Side-chain replacements in a minibinder against a bacterial DUF1963 domain-containing protein

Target sequence: MTTLMIGLPETGEQATDQTMFGGMPSAPAGRLDWPTCTCCGGNMEFQGQLRNEADSTLLLVFMCQNDPGACEEWDANEGGNKVLVVPASDLQLVDPPEDGETVRATRYGATLVESAESSYDKARQHWADESGQSPRHVLGQMGGEPSWVQGDETPDCDACGKPMQLLAQLEEGPDHRTAMNFGSGCGYVFRCGCSQPALGKLLWQC

Starting binder, 81 residues: GLIGLTRAEKIRLKEEFIAAFNALDADPEIGLPQSFRNSVDRFAEKFQRWIDGEVPDQDFADQFEKVIRKLGKVFREHLAQ

Backbone model:
């Protein structure tokens, strides 16, 4: 079984508590310490938020886009990207800082579709074949096992040292105006619940 | 580099880059997984949309630069083994 994320049409409205890509992040009281890139010091760009129903949290995914490819933005541990975990309560949109590439204007959500295919790659192609639509409208998978493009790079948790669990595998998205830039590959968002708050990491492969 | 290229120039660049990707995929010393082929297909589709005028030159250039910089690192790490 594979749980696919299928893109919903672009919308001007943003639900604060749901999985959404593009636009502005949501956080309790609308307050967030906006992450900065360890390499260049610039503000990171918000990519999207992922609702984790299991623990009622929101994982906010950021990646440095100040000089694409210069800050090792693909690496889970080098400080060129950041996953923040916030409780899904009193969620309000966060105003971005003034400087840098911080948000993109267009936004879209996702709906979940179950597939009998156990392989993400097969599930993605099967959905495209059945729907008559391009596979680029598949935004990824929730849970499951990563379909690694380059090889297994499961990160370890910084708190407990154990391998983290995949929360989502992400495609870049269909619209160049709000697409995440994973070098034409996939992003992988991992989570560990050994601490409070839970910890998240992003890496991508192409 | 990628700003203001003609359609013919974009097509030639796509052909050269896809050939380089296929050479990487075929190299047993690098040992890329089967799923790497899907990334070649993803990039080829993006390249074609750029050729067809659906993606602005700067947006495509940013994506292309990320690919080149990431793959350049993979090559350097392979050669250091």
């Amino acid at each position: 079984m594979t749980t696919l994320m299928i893109g919903l049409p672009e919308t001007g409205e943003q639900a604060t508590d749901q999985t959404m890509f593009g636009g502005m992040p949501s956080a309790p009281a609308g307050r967030l310490d906006w992450p900065t890139c360890t390499c260049c010091g610039g503000n990171m760009e918000f990519q999207g938020q992922l609702r984790n129903e299991a623990d009622s949290t929101l994982l906010l995914v950021f990646m440095c886009q100040n000089d694409p490819g210069a800050c090792e933005e693909w690496d889970a541990n080098e400080g060129g990207n950041k996953v923040l975990v916030v409780p899904a309560s009193d969620l309000q949109l966060v105003d971005p800082p003034e400087d840098g590439e911080t948000v993109r204007a267009t936004r879209y959500g996702a709906t979940l579709v179950e597939s009998a295919e156990s392989s993400y790659d097969k599930a993605r192609q099967h959905w495209a074949d059945e729907s008559g639509q391009s596979p680029r409208h598949v935004l990824g998978q929730m849970g499951g096992e990563p379909s690694w493009v380059q090889g297994d790079e499961t990160p370890d948790c910084d708190a407990c040292g154990k391998p983290m669990q995949l929360l989502a595998q992400l495609e870049e998205g269909p619209d160049h105006r709000t697409a995440m830039n994973f070098g034409s590959g996939c992003g992988y968002v991992f989570r560990c619940g050994c601490s409070q708050p839970a910890l998240g990491k992003l890496l991508w492969q192409c | 580099g990628l700003i203001g290229l003609t359609r013919a120039e974009k097509i030639r660049l796509k052909e050269e880059f896809i050939a380089a990707f296929n050479a990487l995929d075929a190299d047993p010393e690098i040992g890329l997984p089967q799923s790497f082929r899907n990334s070649v297909d993803r990039f080829a589709e993006k390249f074609q949309r750029w050729i067809d005028g659906e993606v602005p030159d700067q947006d495509f250039a940013d994506q292309f630069e990320k690919v080149i910089r990431k793959l350049g690192k993979v090559f350097r790490e392979h050669l250091a083994q």

The site on the DUF1963 domain-containing protein consisted mostly of loops. Binder helix 3 lay against target residues Q65, D67 to G69, E72 to W74, Q150, N181, G183, W204 and C206. Binder helix 2 faced a patch that included target S184, E172 and R136, and the loop between these helices rested on target H176. All structures and binding outcomes described here were computed, and none was measured. Each candidate was made from, and compared with, the best design so far.

Candidate 1. D59V replaced a helix 3 aspartate that only grazed target H176. Given this replacement, the candidate was expected to surpass the starting design in binding the target. The valine also made little contact with H176, and binder K70 lost its hydrogen bond to the backbone of target W204, so the contacts did not explain the gain. D59V was carried forward.

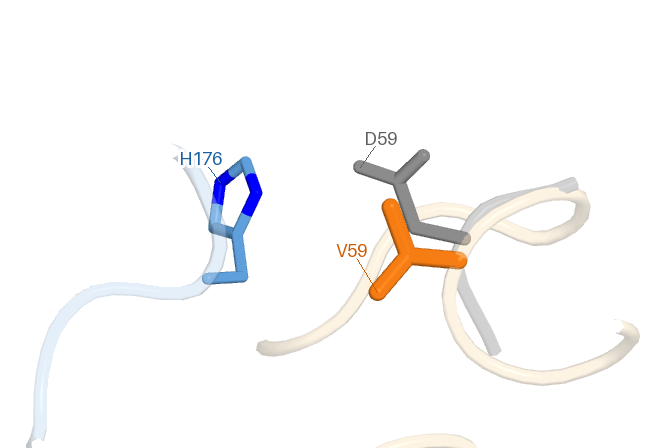
D59V beside target H176, with the old side chain in gray, the new one in orange and the target residue in blue. Dashes in these pictures mark polar contacts in a single prediction; a bond that most other predictions lack is treated as absent in the text.

Candidate 2. D62P replaced a helix 3 aspartate that rested against target P68 and formed a backbone hydrogen bond with target N181. The modeled complex suggested that this loosened binding, and it was not kept. Proline retained the P68 contact but not the hydrogen bond. It lacks an amide hydrogen and tends to distort helices, which probably disturbed the backbone here.

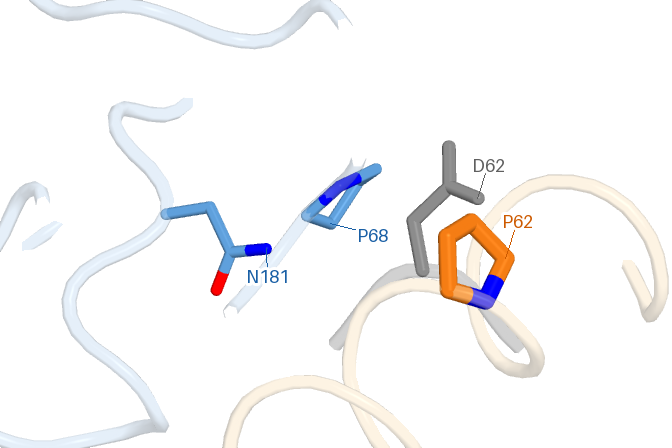
D62P with target P68 and N181.

Candidate 3. K70D replaced a helix 3 lysine that lay against target W74, W204 and C206. Predicted affinity declined sharply, and the candidate was set aside. The binder could no longer be placed reliably on the target, so no new contacts could be assigned. A short, negatively charged side chain was presumably a poor substitute for lysine's long hydrocarbon stem beside the tryptophan rings.

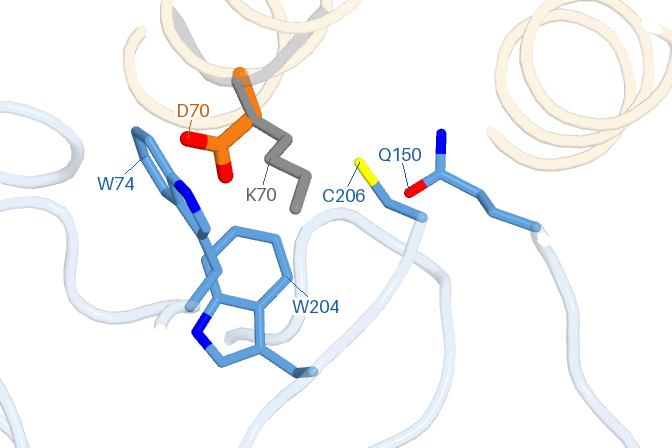
K70D, laid onto the earlier design's pose, with target W74, Q150, W204 and C206.

Candidate 4. K66H/V74D changed two positions in helix 3. The lysine had touched target P68, N181 and W204 and hydrogen-bonded to Q65 and the N181 backbone, while the valine had scarcely reached target Q150. Adding the pair was predicted to make binding tighter. The histidine kept the same packing partners and hydrogen-bonded to target E73 and N181, and the aspartate formed a hydrogen bond with Q150. Binder D62 lost its contacts with target P68 and N181. The new polar contacts may have outweighed these losses, but this comparison alone could not credit either replacement. Both were carried forward.

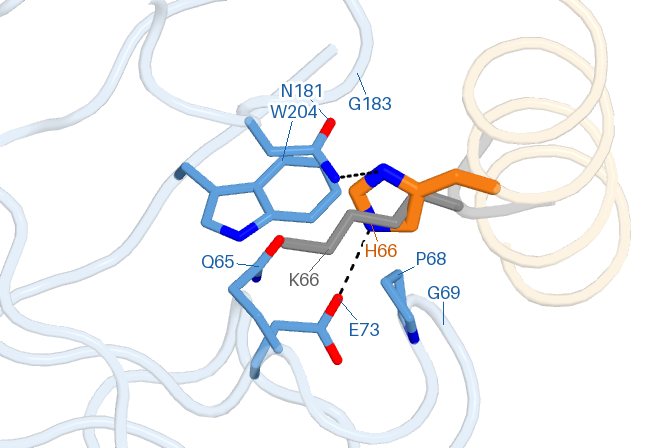
K66H among target Q65, P68, G69, E73, N181, G183 and W204.

Candidate 5. S39W/V59W replaced a helix 2 serine hydrogen-bonded to the backbone of target C206 and a helix 3 valine that now touched target H176. The pair was predicted to leave the binder neither tighter nor looser. Binder W39 covered target V149, S184 and C206 and hydrogen-bonded to the G183 backbone. Binder W59 lay against target H176 and bonded to its backbone. The cost of accommodating the large rings may have offset their added contact, and neither was kept.

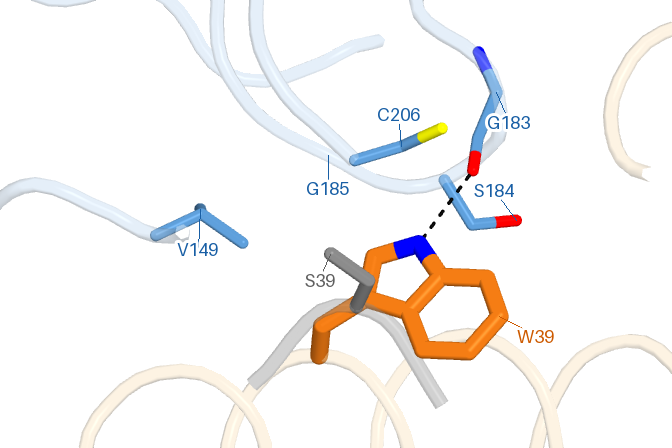
S39W, with the old binder laid onto the new pose, beside target V149, G183, S184, G185 and C206.

Candidate 6. E54D shortened a loop glutamate that formed a salt bridge with target R136. The candidate was expected to equal the best design so far in binding, and was not adopted. The aspartate lost the bridge and only brushed target H176. The ion pair therefore seemed to contribute little, as is common where water competes for the charges.

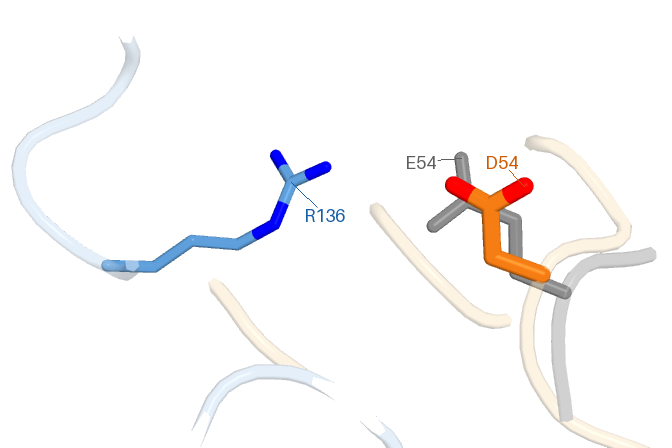
E54D with target R136.

Candidate 7. K70M/L71V altered neighboring residues in helix 3. The lysine had contacted target W74, W204 and C206 and hydrogen-bonded to Q150, while the leucine had made only marginal contact with C206. The modeled complex pointed to looser binding, and the pair was dropped. Methionine preserved the packing without the Q150 bond, and valine had no consistent target contact. The links from binder H66 to target E73 and from binder K73 to target E72 also disappeared. Loss of the lysine's amino group was a plausible cause, although the replacements were not tested separately.

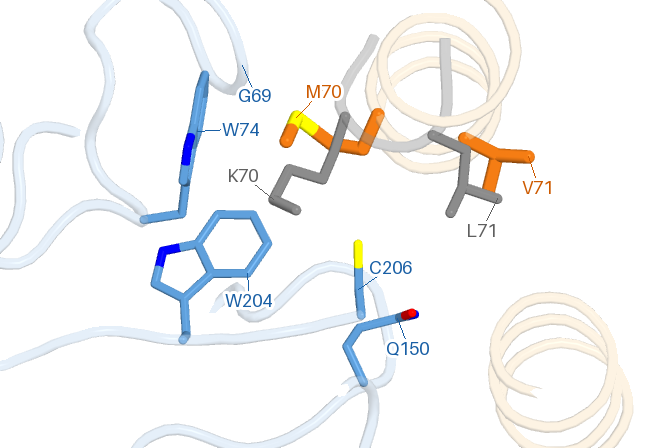
K70M/L71V with target G69, W74, Q150, W204 and C206.

Candidate 8. S35E/K70R replaced a helix 2 serine that touched target Q150, along with the lysine that bonded to Q150 and lay against target W74, W204 and C206. Computed affinity declined, and neither replacement was retained. The glutamate still touched Q150, and the arginine kept the lysine's packing but not its hydrogen bond. Arginine's broad, flat tip may have fitted poorly despite its positive charge, though the glutamate could also have contributed.

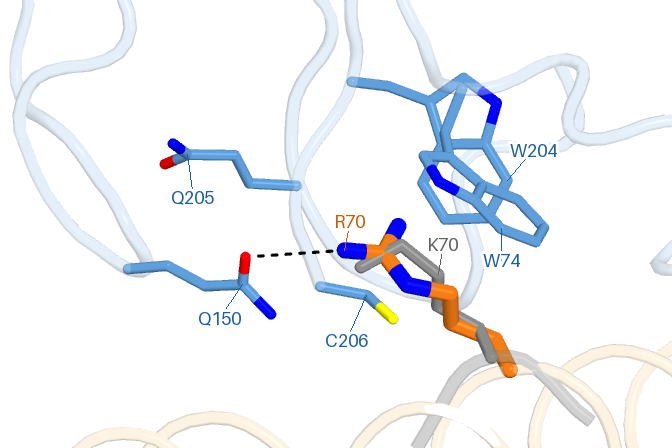
K70R with target W74, Q150, W204, Q205 and C206.

Candidate 9. K70L changed only the lysine that joined target Q150 to the patch of W74, W204 and C206. Adding it was expected to make binding weaker, and the lysine stayed. Leucine touched the same patch but could not hydrogen-bond to Q150, and binder H66 lost its bond to target E73. With no second replacement involved, this suggested that nonpolar contact alone did not satisfy the position.

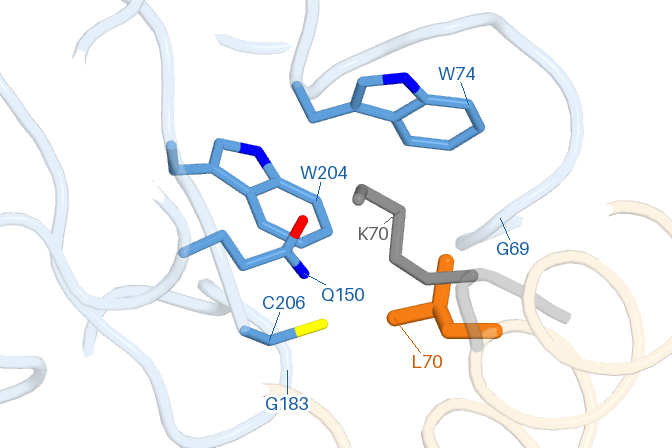
K70L with target G69, W74, Q150, G183, W204 and C206.

Candidate 10. P56S replaced a loop proline that rested on target H176. By prediction, the binder became neither tighter nor looser, and the serine was not kept. It made little contact with H176, but binder V55 now touched that residue, and binder D62 regained target P68 and N181. These gains may have balanced the losses, which included the salt bridge from binder R42 to target E171.

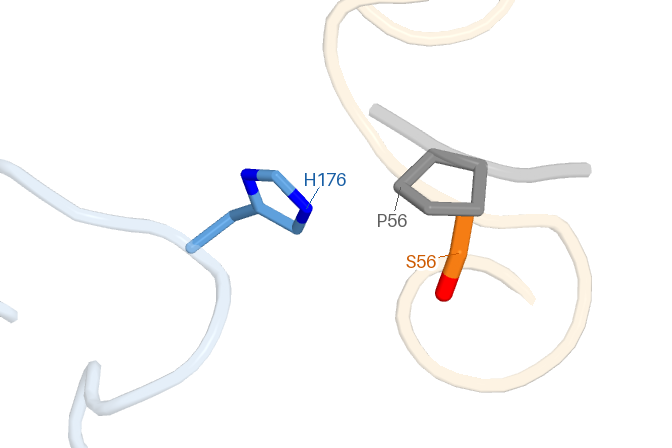
P56S beside target H176.

Candidate 11. N38D/R42L changed two residues in helix 2. The asparagine had hydrogen-bonded to the backbone of target V149. The arginine had touched target V149, S184 and G185, bonded to the S184 backbone and paired with E171, while lying near the like charge of target R124. The candidate was expected to match the best design so far in binding, and was not carried forward. The aspartate had no lasting contact, and the leucine only skimmed V149 and S184. Either the lost interactions mattered little, or relief of repulsion from R124 compensated for them.

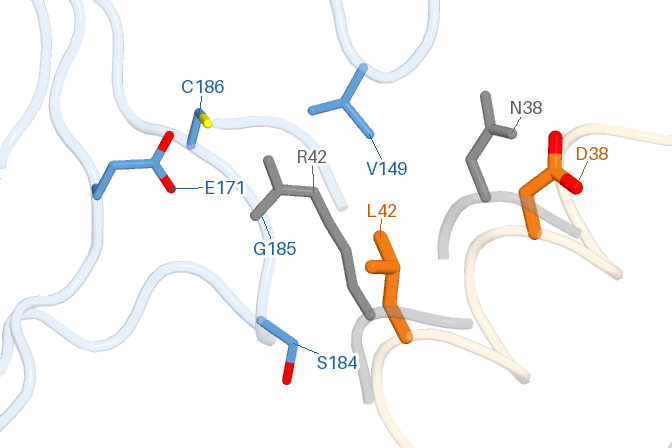
N38D/R42L with target V149, E171, S184, G185 and C186.

Candidate 12. R42V replaced the same arginine alone, with its contacts to target V149, E171, S184 and G185. The modeled complex indicated no change in binding, and the arginine remained. Valine touched only S184. As in candidate 11, the arginine's extensive contacts appeared to bring little net benefit, perhaps because target R124 was so close.

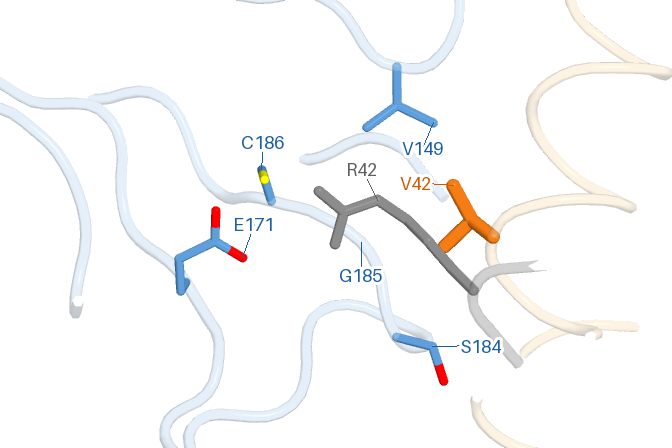
R42V with target V149, E171, S184, G185 and C186.

Candidate 13. K73Y replaced a helix 3 lysine that lay against target E72 and W74 and formed a salt bridge with E72. Predicted affinity held steady, and the replacement was not adopted. Tyrosine touched both residues without the bridge. Its ring may have made up for the lost charge pair, or that pair may have been dispensable.

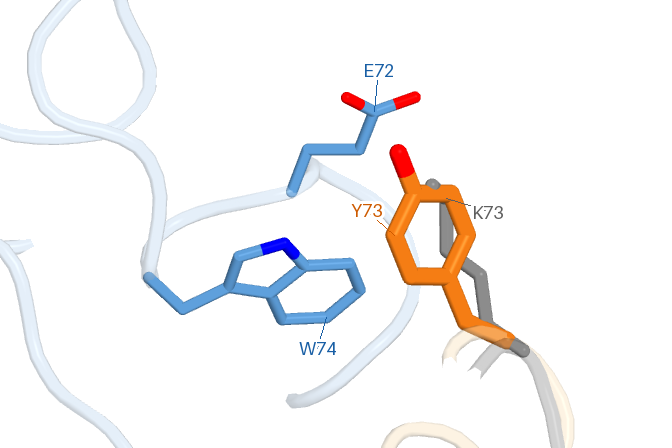
K73Y with target E72 and W74.

Candidate 14. K70I put a branched, nonpolar residue in place of the lysine that contacted target W74, Q150, W204 and C206. This was predicted to weaken binding, and it was discarded. Isoleucine kept the packing on W74, W204 and C206, but neither it nor binder D74 hydrogen-bonded to Q150. Binder H66 and K73 also lost their polar links to target E73 and E72, respectively. The lysine's charged tip seemed to support the surrounding polar contacts as well as making its own.

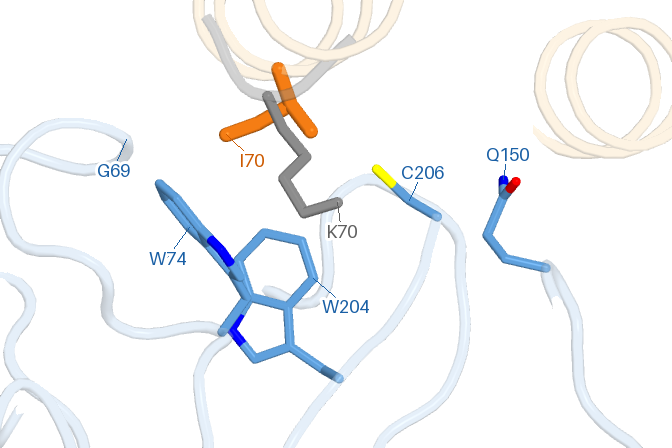
K70I with target G69, W74, Q150, W204 and C206.

Candidate 15. H66K returned lysine to the position where histidine touched target P68, N181 and W204 and hydrogen-bonded to E73 and N181. The result was a predicted tighter binder than the best design so far. Lysine kept that packing, added target G69, formed a salt bridge with E73 and bonded to Q65 and the N181 backbone. Binder D62 also recovered its contacts with target P68 and N181. Lysine's reach and full positive charge probably suited this acidic neighborhood better, and H66K was carried forward. Because this design differed from candidate 1 only by V74D, the gain in candidate 4 could now be attributed to the aspartate.

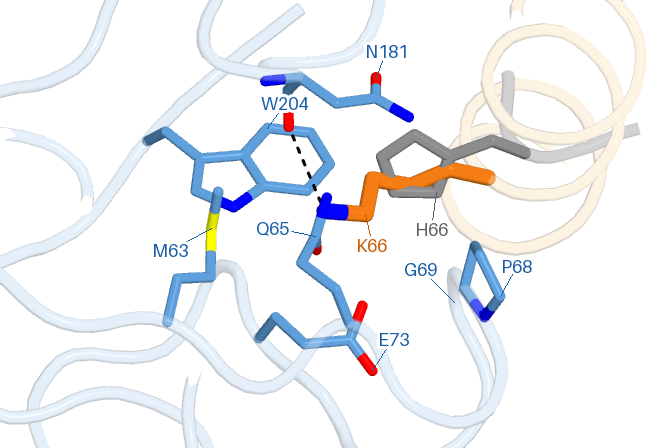
H66K among target M63, Q65, P68, G69, E73, N181 and W204.

Candidate 16. Q63V replaced a helix 3 glutamine that touched target N181. Given this replacement, binding was expected to equal that of the best design so far, and it was not kept. Valine contacted target G183 instead, and binder L71 reached target C206, while binder K66 lost its salt bridge with target E73 and binder K46 its hydrogen bond to target S184. The gains and losses apparently canceled.

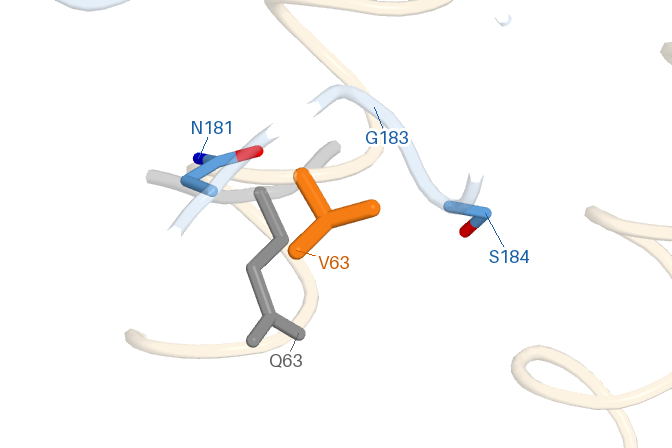
Q63V with target N181, G183 and S184.

The best design overall was candidate 15, which carried D59V/V74D relative to the start and was predicted to bind far better, with a confidently modeled interface.

Final sequence: GLIGLTRAEKIRLKEEFIAAFNALDADPEIGLPQSFRNSVDRFAEKFQRWIDGEVPDQVFADQFEKVIRKLGKDFREHLAQ

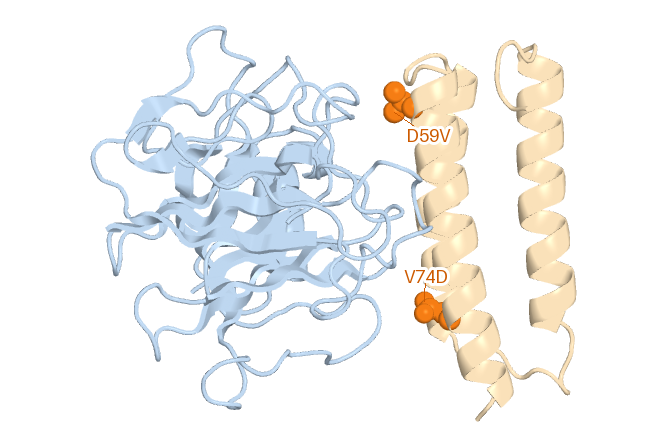
The whole final complex, with the target in pale blue, the binder in pale orange and the side chains of D59V/V74D as orange spheres.

The predictions favored an interface carried mainly by binder helix 3. Position 70 called for lysine, with its stem against target W74, W204 and C206 and its tip bonded to Q150. Position 66 did better with lysine than histidine, reaching target Q65, E73 and N181. Aspartate was preferred to valine at binder position 74, probably as a hydrogen-bond partner for target Q150, while valine was preferred to aspartate at 59 for reasons the contacts did not reveal.

Binder helix 2 supplied further contacts around target S184, E172 and C206, but neither the added bulk at binder position 39 nor the smaller side chains at 42 brought a predicted gain. The replacements tried at binder positions 38, 54, 56, 63 and 73 were likewise tolerated. The changes to avoid were proline at 62 and the loss of lysine at 70, whether to a nonpolar residue, possibly to arginine, or above all to aspartate.